# Fitting a nanobody to a bacterial HMA domain

How can one binder satisfy both a helix bearing greasy side chains and a neighboring strand that offers backbone hydrogen bonds between acidic residues? This site on a bacterial HMA domain-containing protein poses that problem to a nanobody.

Target sequence: MATTHYKTNLKCNGCIAAVMPSLDAIEGLTAWEVDLASPEKELTAEINSEEVSEKIITAFSEAGYEASRK

Starting nanobody: EVQLVESGGGVVQPGGSLRLSCAASGFDISRNSMYWYRQAAGIERELIARIDTDDDTYYVDSVKGRFTISRDNSENTMYLQMNSLRAEDTGLYYCAATVLNEETLTVRNYWGQGTLVTVSS

Structure prediction before any mutation:
């Protein structure tokens, strides 16, 4: 179990709704949270293997958004 | 504390109807996006319907024209009306929400435990 952090270009709760189905399909992503108060719109994710991190980034890209690991 | 509780699942004949309910507590459903997912045995969980804060809706093609998502803000409850049910609609149905915590400005997803729908003759 590891806590990982990502910069995102999410701007609102509606943007999160567009990405959520892809995030929730990722095996090994056990929890996530988006901090809309941060200038980076930081996603915090609990992952059970490092390969999950790549799947998170891909999920954002497939939904038309961006995430990069901090 | 955020909770989502599904109900209304059961056994129904092909061509029949069911209405699922998702009772929410700990947040206001009118201010957050709400979702229905289903999971059939041996396949991954699938988004089937979404309702946004402006009441804009989305349906996966396989349920369009048969399923209707709605909500009753006074009861803080979301519904899924399922008509013309088919055997392939059998599965565990989950409600979900992306909920904004206005004190911290953070968003998390929440899931119910699921309600089973069986379409069988």
């Amino acid at each position: 179990m590891a806590t990982t952090h990502y910069k995102t270009n999410l701007k609102c709760n509606g943007c999160i709704a567009a990405v959520m189905p892809s995030l929730d399909a990722i095996e090994g992503l056990t929890a996530w949270e988006v901090d809309l108060a941060s200038p980076e719109k930081e996603l915090t994710a609990e992952i059970n293997s490092e390969e999950v991190s790549e799947k998170i980034i891909t999920a954002f890209s497939e939904a038309g958004y961006e995430a990069s690991r901090k | 504390e955020v909770q989502l509780v599904e109900s209304g699942g059961g056994v129904v004949q092909p061509g029949g109807s069911l209405r699922l309910s998702c009772a929410a507590s700990g947040f206001d459903i009118s201010r957050n996006s709400m979702y229905w997912y289903r999971q059939a045995a041996g396949i991954e969980r699938e988004l089937i319907a979404r309702i946004d804060t402006d009441d804009d809706t989305y349906y996966v093609d396989s349920v369009k024209g048969r399923f209707t998502i709605s909500r009753d803000n006074s009861e803080n409850t979301m519904y899924l009306q399922m008509n013309s049910l088919r055997a392939e609609d059998t599965g565990l149905y989950y409600c979900a929400a992306t909920v904004l915590n206005e004190e911290t400005l953070t968003v998390r997803n929440y899931w119910g435990q699921g309600t089973l729908v069986t379409v069988s003759s």

All structures are computed rather than measured, as is each verdict on whether a mutation helps, hurts or spares binding. Numbering runs sequentially along each chain, not by an antibody scheme, and mutations are always in the binder.

## Step 1: L105P

In CDR3, L105 rests against target A37 and makes a backbone hydrogen bond with target L36. Were the binder to carry L105P, how would it fare?

Likely on par with the starting design, which remains the running best. Proline keeps both interactions and also packs against target L36, while binder T106 loses touch with target D35. The leucine side chain appears dispensable.

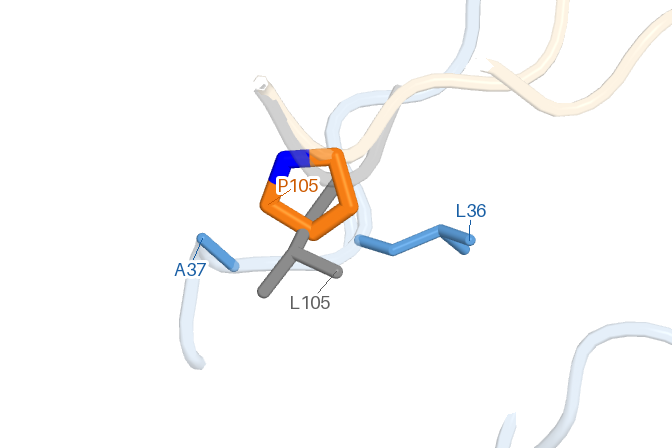
L105P is shown beside target L36 and A37, with the old side chain gray, the new one orange and target residues blue. In every panel, a dashed line is a polar contact in that particular model; only those that persist from model to model count as bonds in the text.

## Step 2: Y35F/R108E/N109T

Y35 in CDR1 touches target M20. In CDR3, R108 touches target E33, while N109 contacts target M20 and W32 and hydrogen-bonds to D24 and W32. True or false: Y35F/R108E/N109T would cost some binding?

True, binding is predicted to fall. No reliable pose emerges. Glutamate beside target E33 may be repelled, but the mutations cannot be separated.

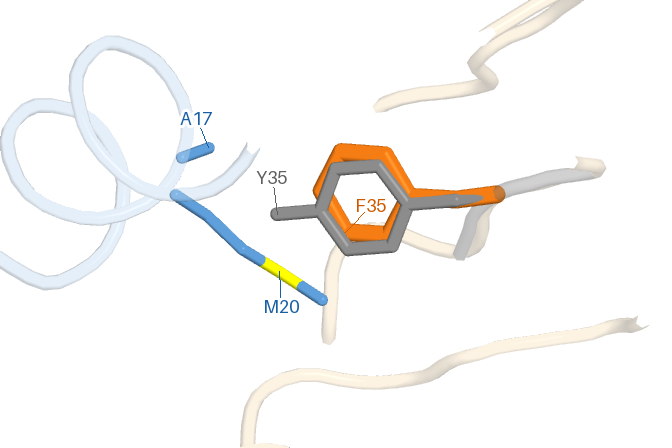
Y35F is laid onto the earlier design's pose near target A17 and M20.

## Step 3: V107Q

V107 in CDR3 nestles against target I16 and L36 and pairs its backbone with target V34. Suppose V107Q were introduced. What would happen to binding?

It would probably weaken. The binder's placement becomes uncertain, plausibly because a longer, polar side chain suits this hydrophobic patch poorly.

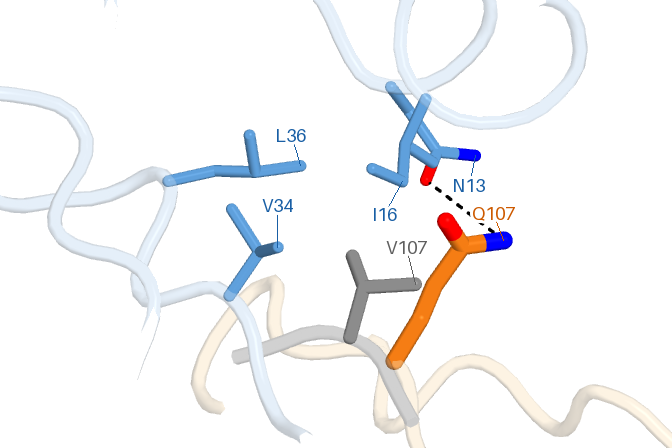
V107Q appears with target N13, I16, V34 and L36.

## Step 4: V107Y/N109Y

Within CDR3, V107 meets target I16 and L36, and N109 meets target M20, D24 and W32. What is the impact of V107Y/N109Y on binding strength?

Predicted strength decreases, with no dependable pose. Either aromatic ring could crowd the loop away from the target.

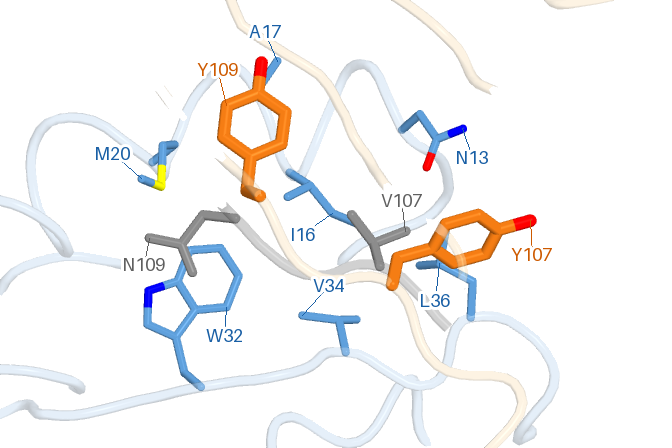
V107Y/N109Y is drawn with target residues including I16, M20, W32 and L36.

## Step 5: S33N/T106W

S33 in CDR1 grazes target A17. T106 in CDR3 lies against target E33 and D35, hydrogen-bonding to E33. Say we engineer in S33N/T106W. Gain, loss, or no real change?

A predicted loss, with the new contacts unresolved. Bulky tryptophan may fit the acidic strand badly, though S33N could share responsibility.

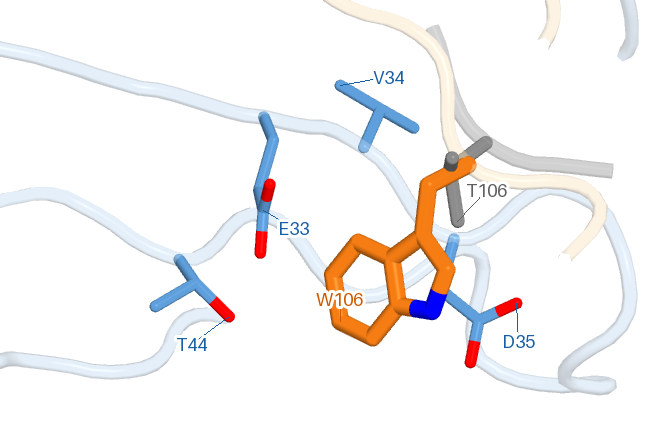
T106W is shown with target E33, V34, D35 and T44.

## Step 6: V107Y

The running best still sets CDR3's V107 against target I16 and L36. How would it fare with V107Y alone?

Likely worse. The complex has no trustworthy geometry even with N109 intact, suggesting that tyrosine is too large for valine's place.

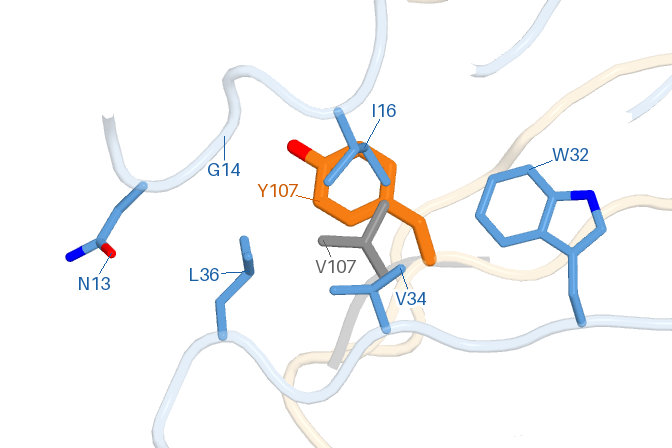
V107Y appears among target residues including I16, W32, V34 and L36.

## Step 7: V107N

Asparagine is nearer in size to V107, the CDR3 residue touching target I16 and L36. True or false: V107N would cost some binding?

True, according to the prediction, and the pose is again uncertain. Together, the glutamine, tyrosine and asparagine results suggest that this position needs a compact, nonpolar residue. Valine's preference for an extended backbone may also help it pair with target V34.

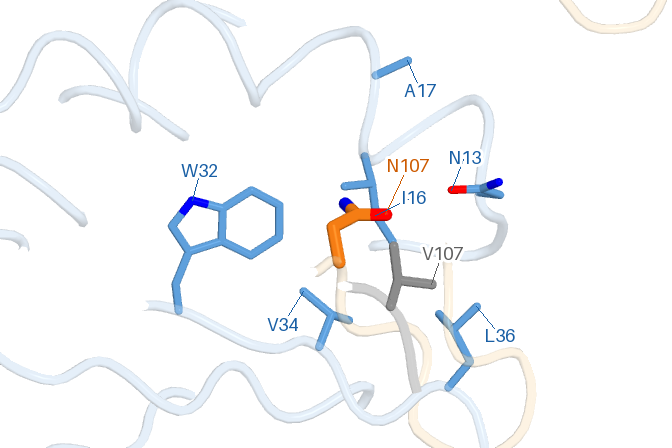
V107N is overlaid on the earlier design's pose near target I16, V34 and L36.

## Step 8: E102R/L105D/N109G

In CDR3, E102 has no lasting target contact, L105 engages target L36 and A37, and N109 engages target M20, D24 and W32. Suppose E102R/L105D/N109G were introduced. What would happen to binding?

It would likely improve greatly, and this becomes the running best. R102 finds no steady partner, D105 only brushes target V34, D35 and A37, and G109 skims target M20 and W32.

The new bonds lie elsewhere. Binder Y35 and framework Y37 hydrogen-bond to the backbones of target N13 and A17, respectively, and CDR3's T98 hydrogen-bonds to target N13. Binder Y35 and T98 leave target M20, and framework L47 leaves target P21. Removing the side chain at 109 may let the helix settle differently, but this step isolates no single mutation.

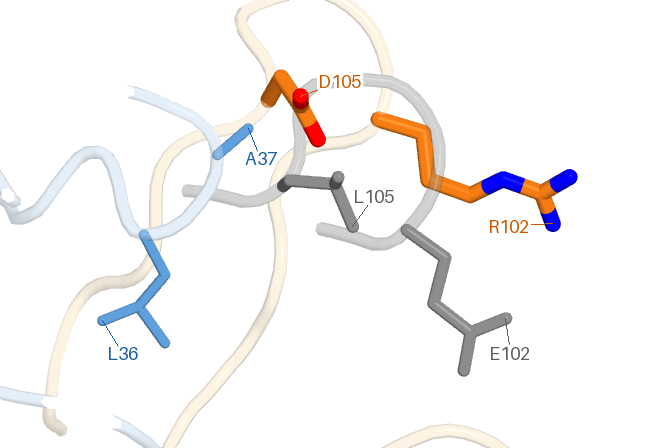
L105D and E102R are shown with target L36 and A37.

## Step 9: D105T/R108N

In CDR3, D105 lightly touches target V34, D35 and A37, while R108 leans on target E33. How does D105T/R108N affect binding strength?

Computed strength decreases. T105 makes only glancing contacts, and N108 hydrogen-bonds to the backbone of target W32, but binder T98 loses its bond to target N13. The new bond may not repay that loss and the removal of a positive charge near target E33.

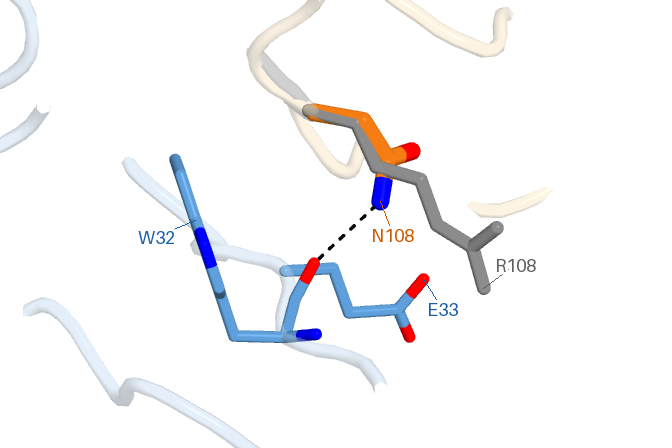
R108N is drawn beside target W32 and E33.

## Step 10: Y35N/R50S/R108N

CDR1's Y35 bonds to the backbone of target N13 and rests on A17. CDR2's R50 grazes target G14, and CDR3's R108 touches target E33. Say we introduce Y35N/R50S/R108N. Gain, loss, or no real change?

A large predicted loss, without a credible pose. Asparagine is probably too short to replace tyrosine against the helix, although the other mutations may contribute.

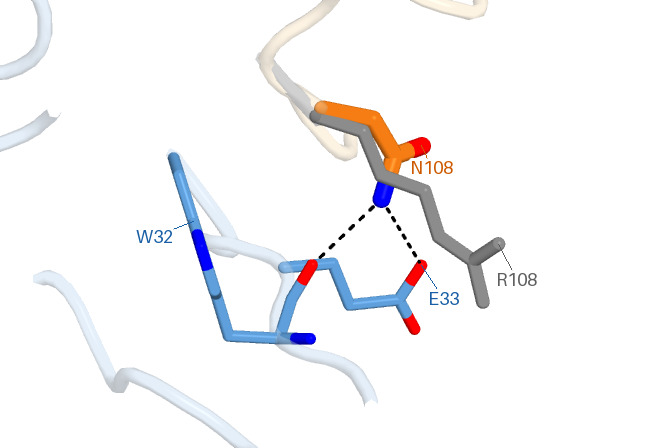
R108N appears with target W32 and E33.

## Step 11: G109L

G109 in CDR3 just reaches target M20 and W32. Were the binder to carry G109L, how would it compare with the running best?

Likely far worse. No convincing complex is found. The starting design accommodates asparagine here, but the rearranged interface seems to leave little room for a side chain.

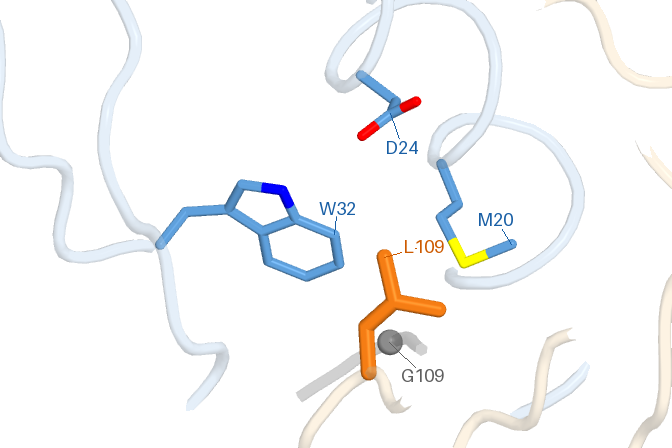
G109L is shown near target M20, D24 and W32.

## Step 12: R50Y/G109Y/Y110K

These positions make only faint contacts: CDR2's R50 with target G14, and CDR3's G109 and Y110 with target M20, the glycine also reaching W32. True or false: R50Y/G109Y/Y110K would cost some binding?

True, and the expected loss is large. The pose is undetermined. Crowding at 109 would agree with G109L, though the other mutations are not tested alone.

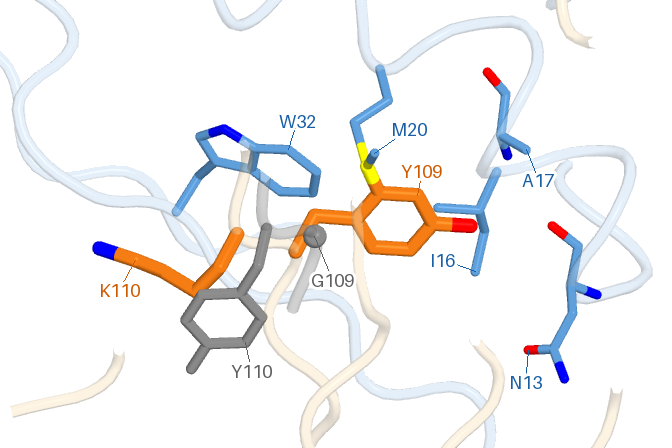
G109Y and Y110K appear with target N13, I16, A17, M20 and W32.

## Step 13: T106R

CDR3's T106 now lies along target E33, V34 and D35 and hydrogen-bonds to E33. Suppose T106R were introduced. What would happen to binding?

It would likely improve, giving a new running best. Arginine packs against target E33 and D35 and forms a salt bridge with E33, while binder R50 settles onto target G14. Both reach and positive charge plausibly suit this acidic surface.

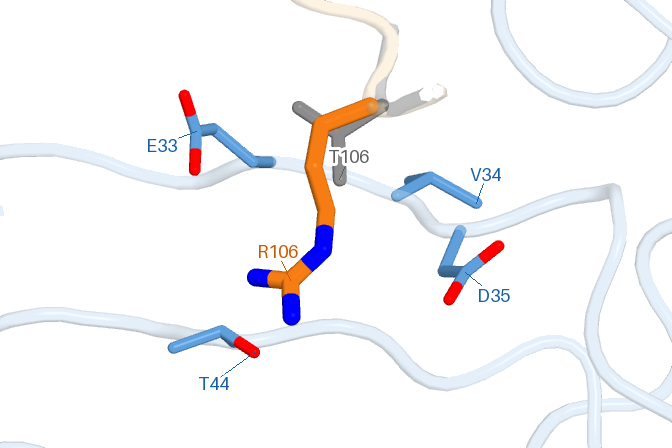
T106R is drawn with target E33, V34, D35 and T44.

## Step 14: S33D/R106Q

CDR1's S33 now brushes target N13, and CDR3's R106 holds its salt bridge to target E33. What impact does S33D/R106Q have on binding strength?

Predicted strength increases, and both mutations enter the running best. Binder D33 packs against target N13, and Q106 stays against target E33 and D35 without a salt bridge. Binder R50 loses its packing with target G14, and T98 its hydrogen bond to target N13. Closer contact from D33 may outweigh these losses, but neither mutation can be credited alone. A positive charge at 106 appears unnecessary here.

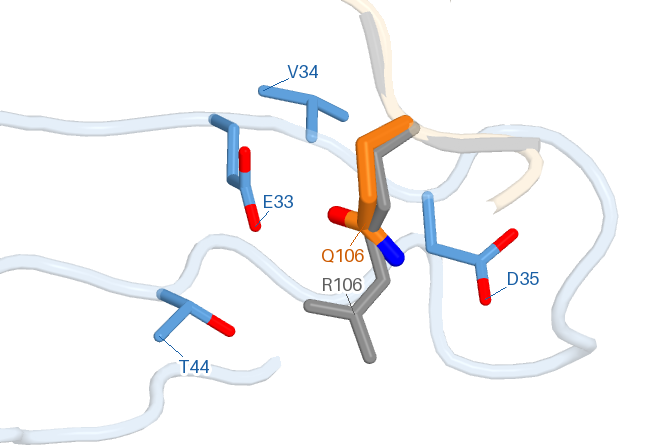
R106Q is shown beside target E33, V34, D35 and T44.

## Step 15: L100Y/Q106T

In CDR3, L100 has no persistent target contact, while Q106 covers target E33 and D35. Say we engineer in L100Y/Q106T. Gain, loss, or no real change?

A modelled loss. Y100 finds no stable partner, and T106 regains its hydrogen bond to target E33. Binder E44 picks up contacts with target P21 and S22, but framework W111 loses its hydrogen bond to target D24. These mixed changes do not clearly explain the result, although threonine also trails a longer residue in step 13.

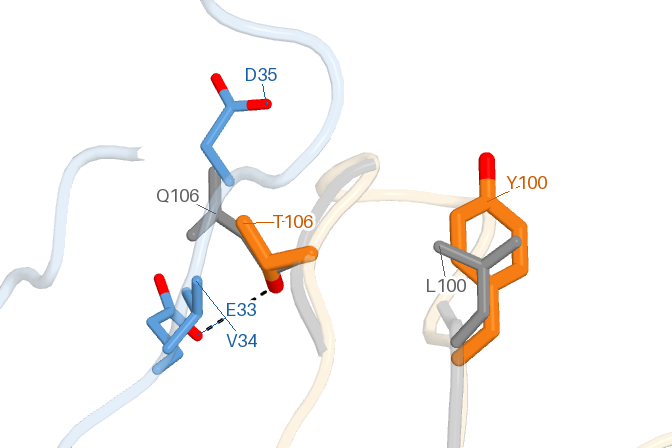
Q106T and L100Y appear with target E33, V34 and D35.

## Step 16: T98L/Q106K/V107S

In CDR3, T98 touches target N13 and I16, Q106 touches target E33 and D35, and V107 touches target I16 while pairing with V34. How would T98L/Q106K/V107S fare against the running best?

Likely worse. L98 retains threonine's partners, K106 contacts only target E33, and S107 keeps the backbone bond but loses target I16. Lost hydrophobic packing would fit the other results at 107, though it is not isolated here.

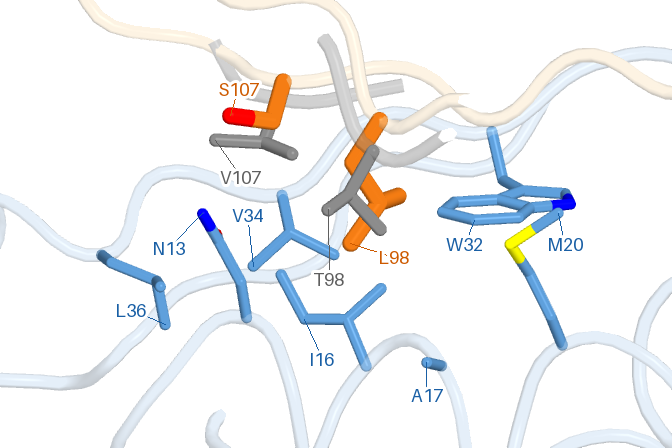
V107S and T98L are drawn among target residues including N13, I16 and V34.

## What this target wants

The best design overall comes from step 14. It carries S33D/E102R/L105D/T106Q/N109G and is predicted to bind far better than the start, with a confidently modelled interface.

Final sequence: EVQLVESGGGVVQPGGSLRLSCAASGFDISRNDMYWYRQAAGIERELIARIDTDDDTYYVDSVKGRFTISRDNSENTMYLQMNSLRAEDTGLYYCAATVLNRETDQVRGYWGQGTLVTVSS

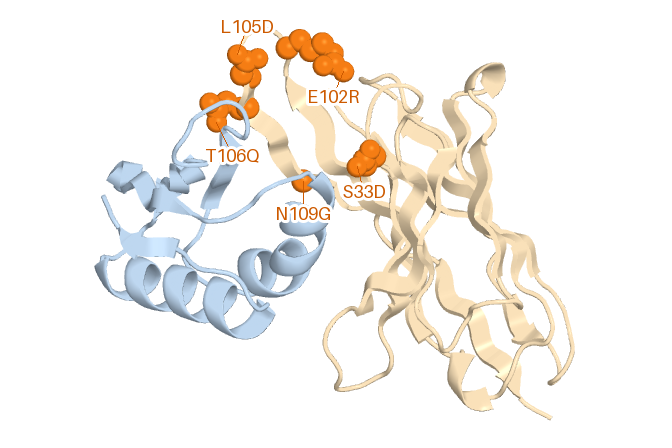
The final complex shows the target in pale blue and the binder in pale orange, with side chains that differ from the start as orange spheres.

Along the target's strand, the predictions favor compact, nonpolar valine at binder position 107, pairing with the backbone of target V34 and packing against I16. They favor a long polar residue at 106, glutamine or arginine, across target E33 and D35. Binder R108 stays beside target E33, though its replacements are tested only in combinations.

Along the helix, the favored design uses aromatic residues that both pack and hydrogen-bond: binder Y35 and Y37 reach the backbones of target N13 and A17, and W111 covers target M20, P21 and D24. Binder D33 and T98 meet target N13, and framework R45 meets target P21.

In this arrangement, the predictions favor keeping glycine at 109. They argue against bulk there and against polar or large aromatic residues at 107, and more tentatively against shortening Y35 or removing the charge at 108.